Antibody Fv variants against a bacterial deaminase-reductase domain protein

A tryptophan in an aspartate-rich loop is the landmark of this site, which also takes in a neighbouring helix and several other loops. The target is a bacterial bifunctional deaminase-reductase C-terminal domain-containing protein, and the binder is an antibody Fv. All structures and binding effects here are computed, not measured.

Target sequence: MKVTLYMAVSIDGFIAKKDGDSDWVSPVDSTNFEQKIKEKGCIFVGRRTFDQYQGDLYPVKGVTNIVLTSDLSLKSENDDVIYAQSPSDAIKQAQAKGHDRALLIGGGTTNGLFLKEGLIDEVFLSVHPLILGNGIKLFEGIETDLKLRFIDQKELGEGLTQLHYSVVK

Starting Fv: VH: QVQLQQSGDDLVKPGASVKLSCKASGYTFTNHLMDWIKQRPGQGLEWIGRIKASTGNTYYNEIFKGKATLTVDISSSTAYIQLSSLSSEDSAVYFCARAKVIRYAFAYWGQGTSVTVSS VL: DIQMTQSPASLSASVGETVTITCRTSGDVYGGLAWYQQKQGKSPQLLVYNVFFLADGVPSRFSGSGSVTQYTLKISSLQPEDFGNYYCQHYYRDYWTFGGGTKVEIK

Structure prediction before any mutation:
């Protein structure tokens, strides 16, 4: 199972403002984001992020939406939405649906859980030309260093640079 | 389900002011912007401005500064536009619209409010 | 500020024909372009966002394309319900504007 992280970030490493707002993400990055979602066919997303945009972006139609939550009482009425209790559970459920790859799309706590379990294989970061100063970190709740191997970069316009790394295991 | 319900049509006199409302439902009002669009009879769409529901911060099309004032009432999930010093050029349909958070285009529109300024 | 030029201003077509509407921008909008349909007396409805993506419930006969300063809405196999007005719109940075519109009429 190949897990790819895709996140928009500020220069100083935040993925959202304190209130969870990502109003600074450019349209070109939103386009690349949706293309990656469609290519993978499966997403891993944290419960807080999923609920914040439910009825708008989420659930993504035609894609398996696996939502990370510790809440055992949740039941899905949508065949495209599955609740998982851990990164390893999320991977099992994605595989049971026939997926061999998925896009991990935040938030910071969920990204941190996948990193801590060593379950991230590839990273795309869309670095936006701003400094937020504070906010939600790309990875929350980790105390480890991890080595990355550079693959590629490309300019997406407006000072936006997309970085592509693999994780050295 | 996202819905934007606008106030009823108005007939007003030149020089008066009018305040139009747009009540939002089906989403978390404070997570989004609200935009206003003008359409004169037989004419195209003209962007007036936007307001961030969480903060009340506004940004206006320059030609509407001094004409339009955008506000919100968070407790009622309602956005407002006040139009001042009305003239015949202000006779139009006024729409509220909400963009998608990540997708930016106006996915949700109110039904429109017709303002008629009588001579 | 980015100016929008939409063409043609009107066109006539028969059911089953393919039509193309063009929107030119005075500068790059970096993928921030949408298309709307408006029928008489109704609110505009989103057709295409971020140049390429169909809004929910929009038939696959609609497609968007383009880049930088030239963008196209294509309607393949025109249906009776497709007659009306079409608008492009950019949402680059903080100043968002609409094209002048295209009226699609039955021939």
């Amino acid at each position: 199972m190949k897990v790819t992280l895709y996140m928009a970030v500020s220069i100083d490493g935040f993925i959202a403002k304190k209130d969870g707002d990502s109003d600074w993400v450019s349209p070109v990055d939103s386009t690349n984001f949706e293309q990656k979602i469609k290519e993978k066919g499966c997403i891993f997303v944290g419960r807080r992020t999923f609920d914040q945009y439910q009825g708008d972006l989420y659930p993504v139609k035609g894609v398996t939406n696996i939502v990370l939550t510790s809440d055992l009482s949740l039941k899905s009425e949508n065949d495209d939405v599955i609740y998982a209790q851990s990164p390893s559970d999320a991977i099992k459920q994605a595989q049971a649906k026939g997926h061999d790859r998925a896009l991990l799309i935040g938030g910071g706590t969920t990204n941190g859980l996948f990193l801590k379990e060593g379950l991230i294989d590839e990273v795309f970061l869309s670095v936006h030309p701003l400094i937020l100063g504070n906010g939600i970190k790309l990875f929350e709740g980790i105390e480890t260093d991890l080595k990355l191997r550079f693959i590629d970069q490309k300019e997406l316009g407006e000072g936006l640079t997309q970085l592509h790394y693999s994780v050295v295991k | 389900q996202v819905q934007l319900q606008q106030s009823g049509d108005d007939l007003v006199k030149p020089g008066a002011s009018v305040k139009l409302s747009c009540k939002a439902s089906g989403y978390t009002f404070t997570n989004h912007l609200m935009d206003w669009i003008k359409q004169r009879p037989g004419q195209g769409l003209e962007w007036i401005g936007r307001i961030k529901a969480s903060t009340g911060n506004t940004y206006y099309n320059e030609i509407f500064k001094g004409k339009a004032t955008l506000t919100v009432d968070i407790s009622s999930s309602t956005a407002y536009i006040q139009l001042s010093s009305l003239s015949s050029e202000d006779s139009a349909v006024y729409f509220c619209a909400r963009a998608k958070v990540i997708r930016y285009a106006f996915a949700y529109w109110g039904q429109g409010t017709s303002v008629t300024v009588s001579s | 500020d980015i100016q929008m030029t939409q063409s043609p201003a009107s066109l006539s077509a028969s059911v089953g024909e393919t039509v193309t509407i063009t929107c030119r921008t005075s500068g790059d909008v970096y993928g921030g372009l949408a298309w709307y349909q408006q029928k008489q007396g109704k609110s505009p409805q989103l057709l295409v966002y971020n140049v390429f993506f169909l809004a929910d419930g929009v038939p696959s006969r609609f497609s968007g394309s383009g880049s930088v300063t030239q963008y196209t809405l294509k309607i393949s196999s025109l249906q009776p319900e497709d007659f009306g007005n079409y608008y492009c719109q950019h949402y680059y940075r903080d100043y968002w504007t609409f094209g002048g519109g295209t009226k699609v009429e039955i021939k």

HC and LC mark the binder's heavy and light chains, and numbering is sequential along each chain. The parent is the best design so far, on which each variant is built.

1. Against the parent, LC F52->N + LC R93->L is predicted to leave a poorer binder. In the parent, LC F52 in CDR-L2 has no stable contact with the target, while LC R93 in CDR-L3 forms a salt bridge with target E158. The variant cannot be placed reliably on the target, so its contacts are unknown. Removing the charge pair is a plausible cause, but the swaps are not separated. Neither is kept.

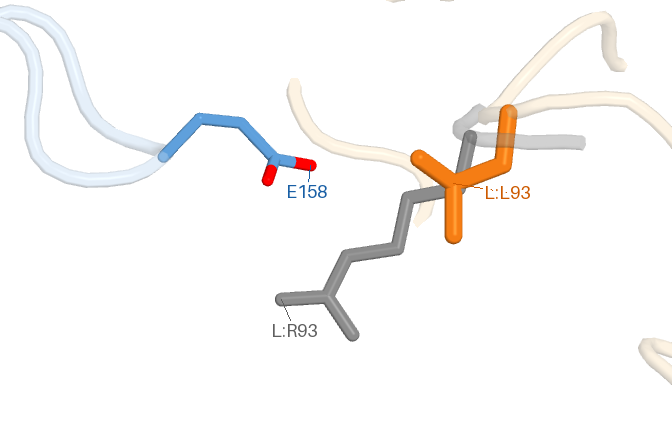
Close-up of LC R93->L beside target E158, with the old side chain gray, the new one orange and target residues blue. Throughout, dashed lines are the polar contacts of just the one model drawn; the description keeps to bonds found in a majority of the models.

2. HC L33->F likely wins on binding against the parent. The leucine in CDR-H1 makes no lasting contact, and the larger aromatic ring just grazes target D23. Elsewhere, HC K100 loses its salt bridge to target D56, and HC Y108 its hydrogen bond to the backbone of target G55. These contacts do not explain the gain. The swap carries forward.

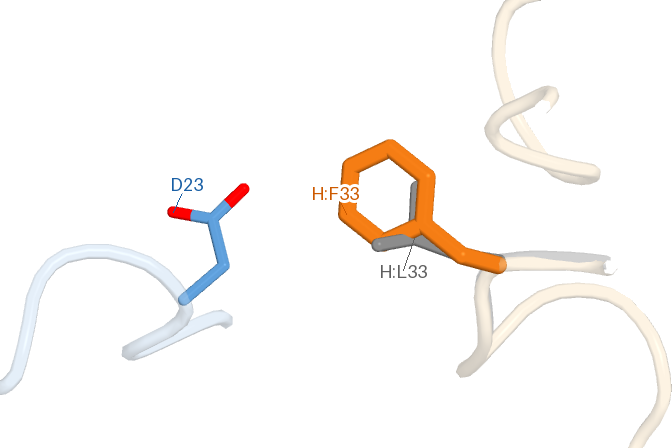
Close-up of HC L33->F with target D23.

3. LC Y91->G is modelled as an affinity-enhancing change. The CDR-L3 tyrosine lies against target P27, a contact that glycine gives up. Its neighbour LC Y92 then leaves target E158, settles against target W24 and S26, and hydrogen bonds to the W24 backbone. Removing the ring may give CDR-L3 the room or flexibility to reach the tryptophan loop. This variant becomes the parent.

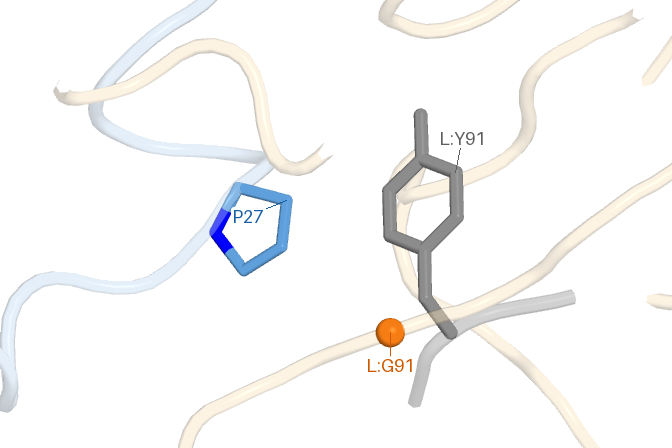
Close-up of LC Y91->G with target P27.

4. LC R93->Y appears strongly detrimental to predicted binding. In the current parent, the arginine rests on target W24 and lies near the like charge of target K17. Tyrosine would remove that repulsion, yet the variant has no dependable pose. Arginine may be useful because it can lie along a tryptophan ring while bringing positive charge to an acidic area. That reading also fits the leucine in variant 1, and LC R93 stays.

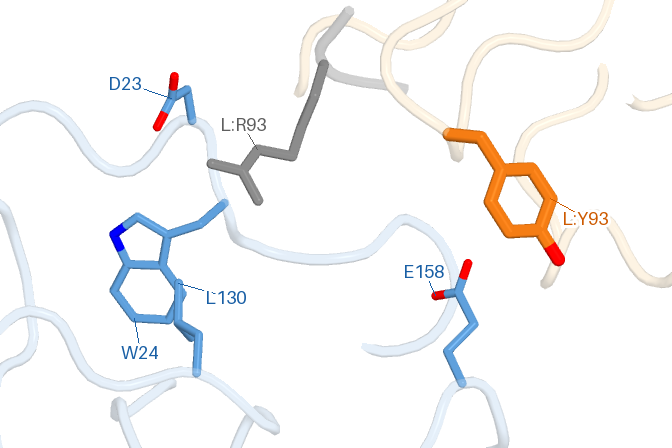
Close-up of LC R93->Y laid onto the parent's pose, with target D23, W24, L130 and E158.

5. With HC I102->G + LC G31->M, predicted affinity rises. The CDR-H3 isoleucine sits against target S30, F33 and L57, whereas glycine only brushes S30. In CDR-L1 the trade runs the other way: glycine hardly reaches target P27, but methionine lays its flexible, nonpolar chain on target V28 and T31.

Nearby, HC R103 gains packing on target S30 and E34, and HC K100 exchanges packing on target D56 for a hydrogen bond to its backbone. HC N31 loses a hydrogen bond to the target Q52 backbone, and HC Y104 comes away from target S26. The pair may let the Fv seat better along the helix, though neither swap can be credited alone. Both carry forward.

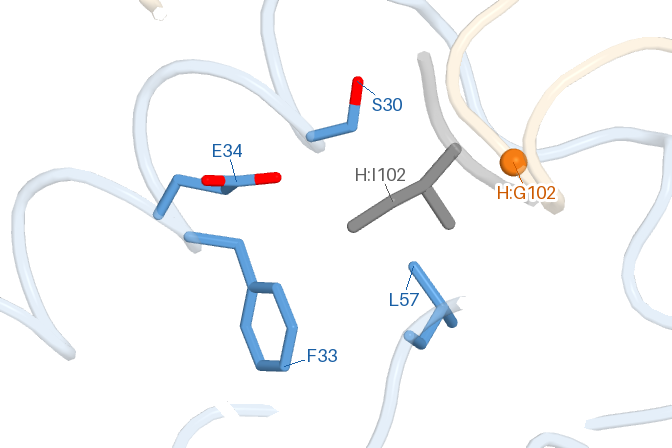
Close-up of HC I102->G with target S30, F33, E34 and L57.

6. Against the parent, LC Y30->L is predicted to leave binding about unchanged. The CDR-L1 tyrosine makes a backbone-to-backbone hydrogen bond with target V28 and covers target G157 and E158. Leucine keeps all of this and also touches V28 with its side chain. LC F53 gains contact with target K38, and LC Y92 with target W24 and V25, while HC R103 loses its packing on target E34. An aromatic ring seems unnecessary here, but the parent stands.

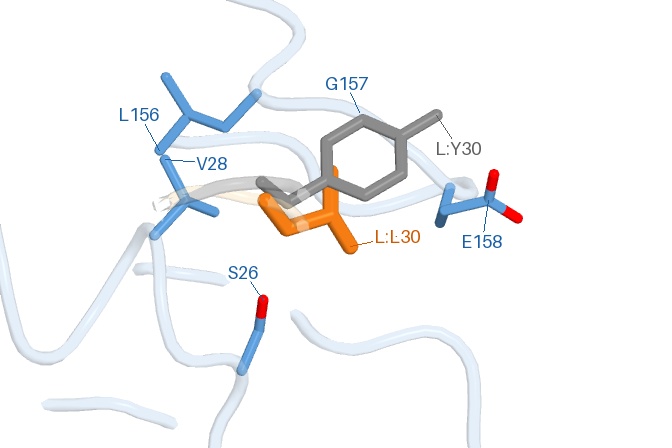
Close-up of LC Y30->L with target S26, V28, L156, G157 and E158.

7. HC N31->R + HC Y108->K likely beats the parent on binding. The CDR-H1 asparagine only skims target Q52. Arginine packs on Q52 and reaches far enough to hydrogen bond to the backbone of target D19 and G20, in an acidic loop that suits its charge. At the end of CDR-H3, tyrosine lightly touches target G55 and D56, and lysine has no stable contact.

HC V2 now meets target G55, and HC H32 packs on and hydrogen bonds to target D56, while HC Y104 loses a hydrogen bond to the target D23 backbone. The gain could come from the arginine, from the closer fit at G55 and D56, or from both. Both swaps are kept.

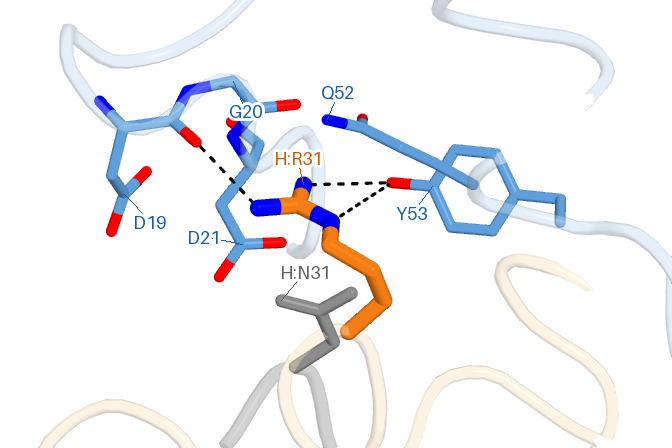
Close-up of HC N31->R with target D19, G20, D21, Q52 and Y53.

8. LC Y30->H is modelled as a roughly affinity-neutral change. Histidine retains the backbone hydrogen bond with target V28 and the contact with target E158, but no longer covers target G157. HC Y104 regains its bond to the target D23 backbone. Since tyrosine, leucine and histidine fare alike, the main chain probably matters more here than the side chain. The parent keeps its tyrosine.

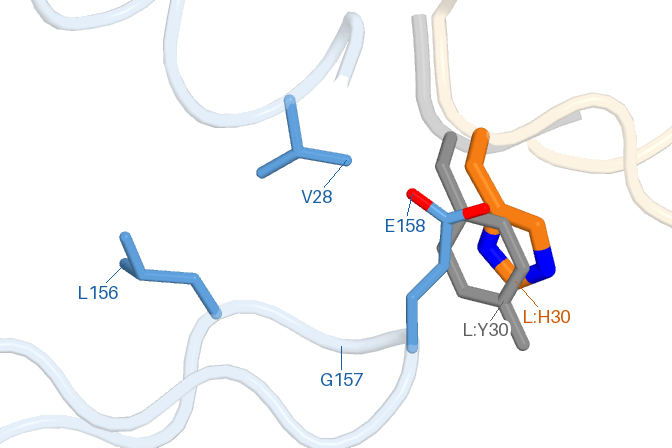
Close-up of LC Y30->H with target V28, L156, G157 and E158.

9. HC R103->E + HC Y104->R appears highly detrimental to computed binding. In the parent's CDR-H3, HC R103 lies against target S30 and E34 and forms a salt bridge with E34. HC Y104 covers target V25 and P27 and hydrogen bonds to the V25 backbone. The variant yields no trustworthy pose. One swap would put an acid opposite an acid and the other a charge on a nonpolar patch, so either could be responsible. Both are dropped.

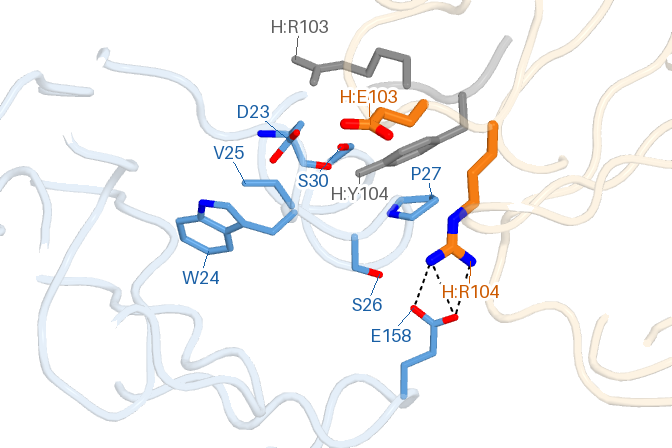
Close-up of HC R103->E + HC Y104->R with target D23, W24, V25, S26, P27, S30 and E158.

10. With HC K108->R, predicted affinity falls. Neither side chain holds a contact with the target, and the charge is the same. However, HC V2 comes off target G55, HC H32 loses its hydrogen bond to target D56, and HC R98 loses its bond to the G55 backbone. LC R93 also ends up near target K17. The effect looks indirect, perhaps because the broader guanidinium group displaces the residues that hold this loop. Lysine stays.

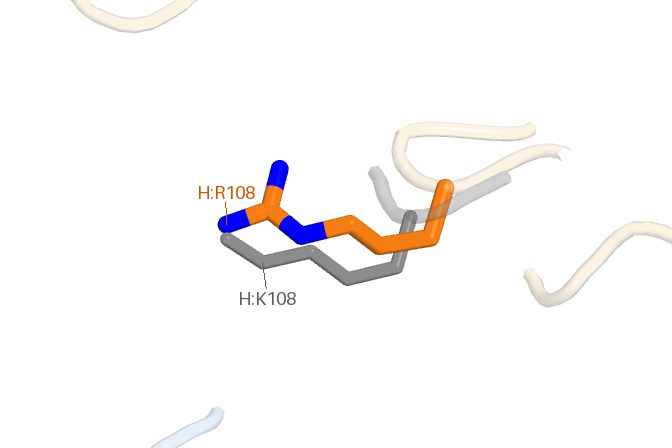
Close-up of HC K108->R, with no target residue near enough to be drawn.

11. Against the parent, HC R103->E alone is predicted to leave a much poorer binder. The arginine's salt bridge to target E34 and its packing on S30 and E34 give way to a complex that cannot be modelled with confidence. Repulsion between the glutamates is the likely reason. This swap is enough to account for variant 9, so the effect of HC Y104->R remains unknown. The parent is retained.

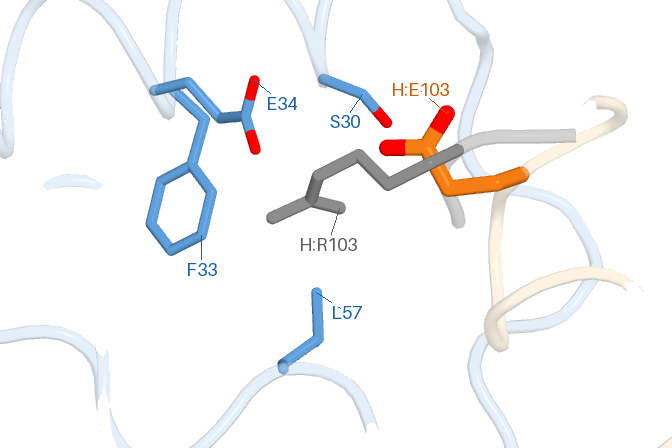
Close-up of HC R103->E with target S30, F33, E34 and L57.

12. LC F53->L likely loses to the parent on binding. The CDR-L2 phenylalanine spans target T31, E34, Q35 and K38 along the helix, while leucine reaches only T31 and E34. LC F52 picks up target Q35, HC Y27 meets target G55, and HC T28 bonds to the target D51 backbone. Against that, HC V101 leaves target L57, and LC Y30 loses its backbone bond with target V28. A broad ring seems to suit this helix face better, and phenylalanine stays.

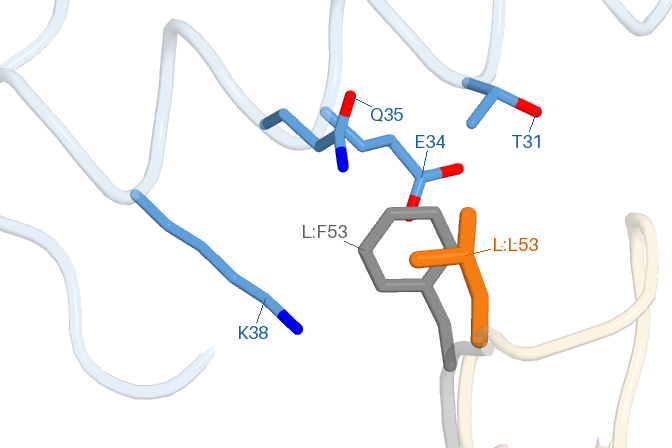
Close-up of LC F53->L with target T31, E34, Q35 and K38.

13. LC Y49->S is modelled as a sharply affinity-reducing change. This framework tyrosine both packs on target E34 and hydrogen bonds to it. Serine also has a hydroxyl, but is apparently too short to reach. HC Y104 makes new contacts with target S26 and S30, while the hold of HC V2, H32 and R98 on target G55 and D56 loosens as in variant 10. The tyrosine may therefore help set the position of the whole Fv. The swap is discarded.

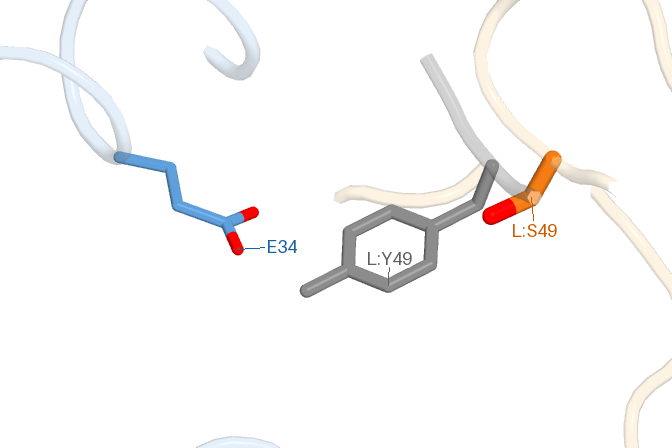
Close-up of LC Y49->S with target E34.

14. HC H32->D + LC N50->D appears very detrimental to predicted binding. HC H32 in CDR-H1 rests on and hydrogen bonds to target D56. LC N50 in CDR-L2 hydrogen bonds to target S30, T31 and the P27 backbone. No reliable pose emerges for the variant. Aspartate lacks the donor groups of both residues and would bring negative charge near target D56 and E34, though the blame cannot be divided. Neither swap is kept.

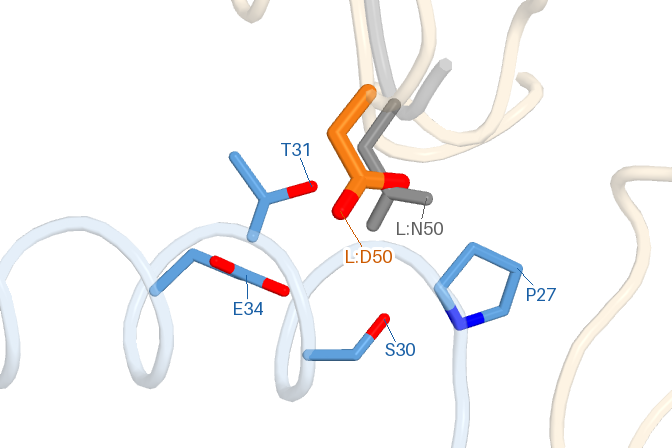
Close-up of LC N50->D laid onto the parent's pose, with target P27, S30, T31 and E34.

The best design overall is variant 7, which carries HC N31->R + HC L33->F + HC I102->G + HC Y108->K + LC G31->M + LC Y91->G. It is predicted to bind far better than the starting Fv, and its interface is modelled with confidence.

Final Fv: VH: QVQLQQSGDDLVKPGASVKLSCKASGYTFTRHFMDWIKQRPGQGLEWIGRIKASTGNTYYNEIFKGKATLTVDISSSTAYIQLSSLSSEDSAVYFCARAKVGRYAFAKWGQGTSVTVSS VL: DIQMTQSPASLSASVGETVTITCRTSGDVYMGLAWYQQKQGKSPQLLVYNVFFLADGVPSRFSGSGSVTQYTLKISSLQPEDFGNYYCQHGYRDYWTFGGGTKVEIK

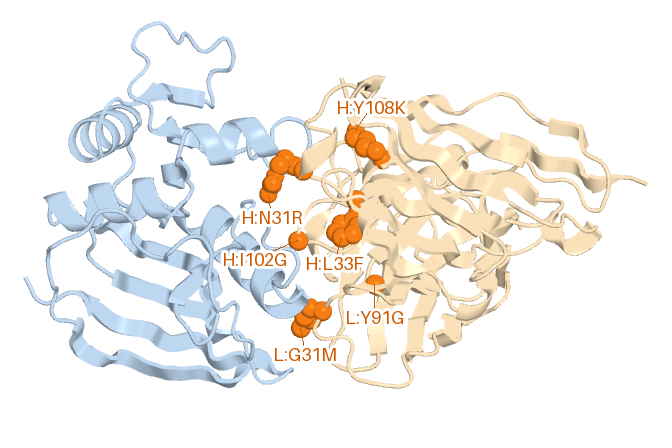
The whole final complex, with the target pale blue, the binder pale orange and the side chains that differ from the start as orange spheres.

The predictions favor a binder that meets this acidic site with positive charges and hydrogen bond donors. Target E34 wants arginine at HC 103 and the reach of tyrosine at LC 49, and the helix around it prefers a broad ring at LC 53. Target G55 and D56 are held by HC V2, H32, R98, K100 and V101, while HC R31 and K52 address the loop from target D19 to D21. Target V25 to T31 takes packing from HC Y104 and LC M31, and hydrogen bonds from LC N50.

The models also favor glycine at LC 91, phenylalanine at HC 33 and, as a pair with LC M31, glycine at HC 102. LC 30 tolerates leucine or histidine with its backbone bond intact. LC R93 and HC K108 are worth keeping even though neither has a steady contact in the final model. The changes to avoid are new acids facing target E34 or D56, shorter side chains at LC 49 and 53, and loss of the arginine at LC 93.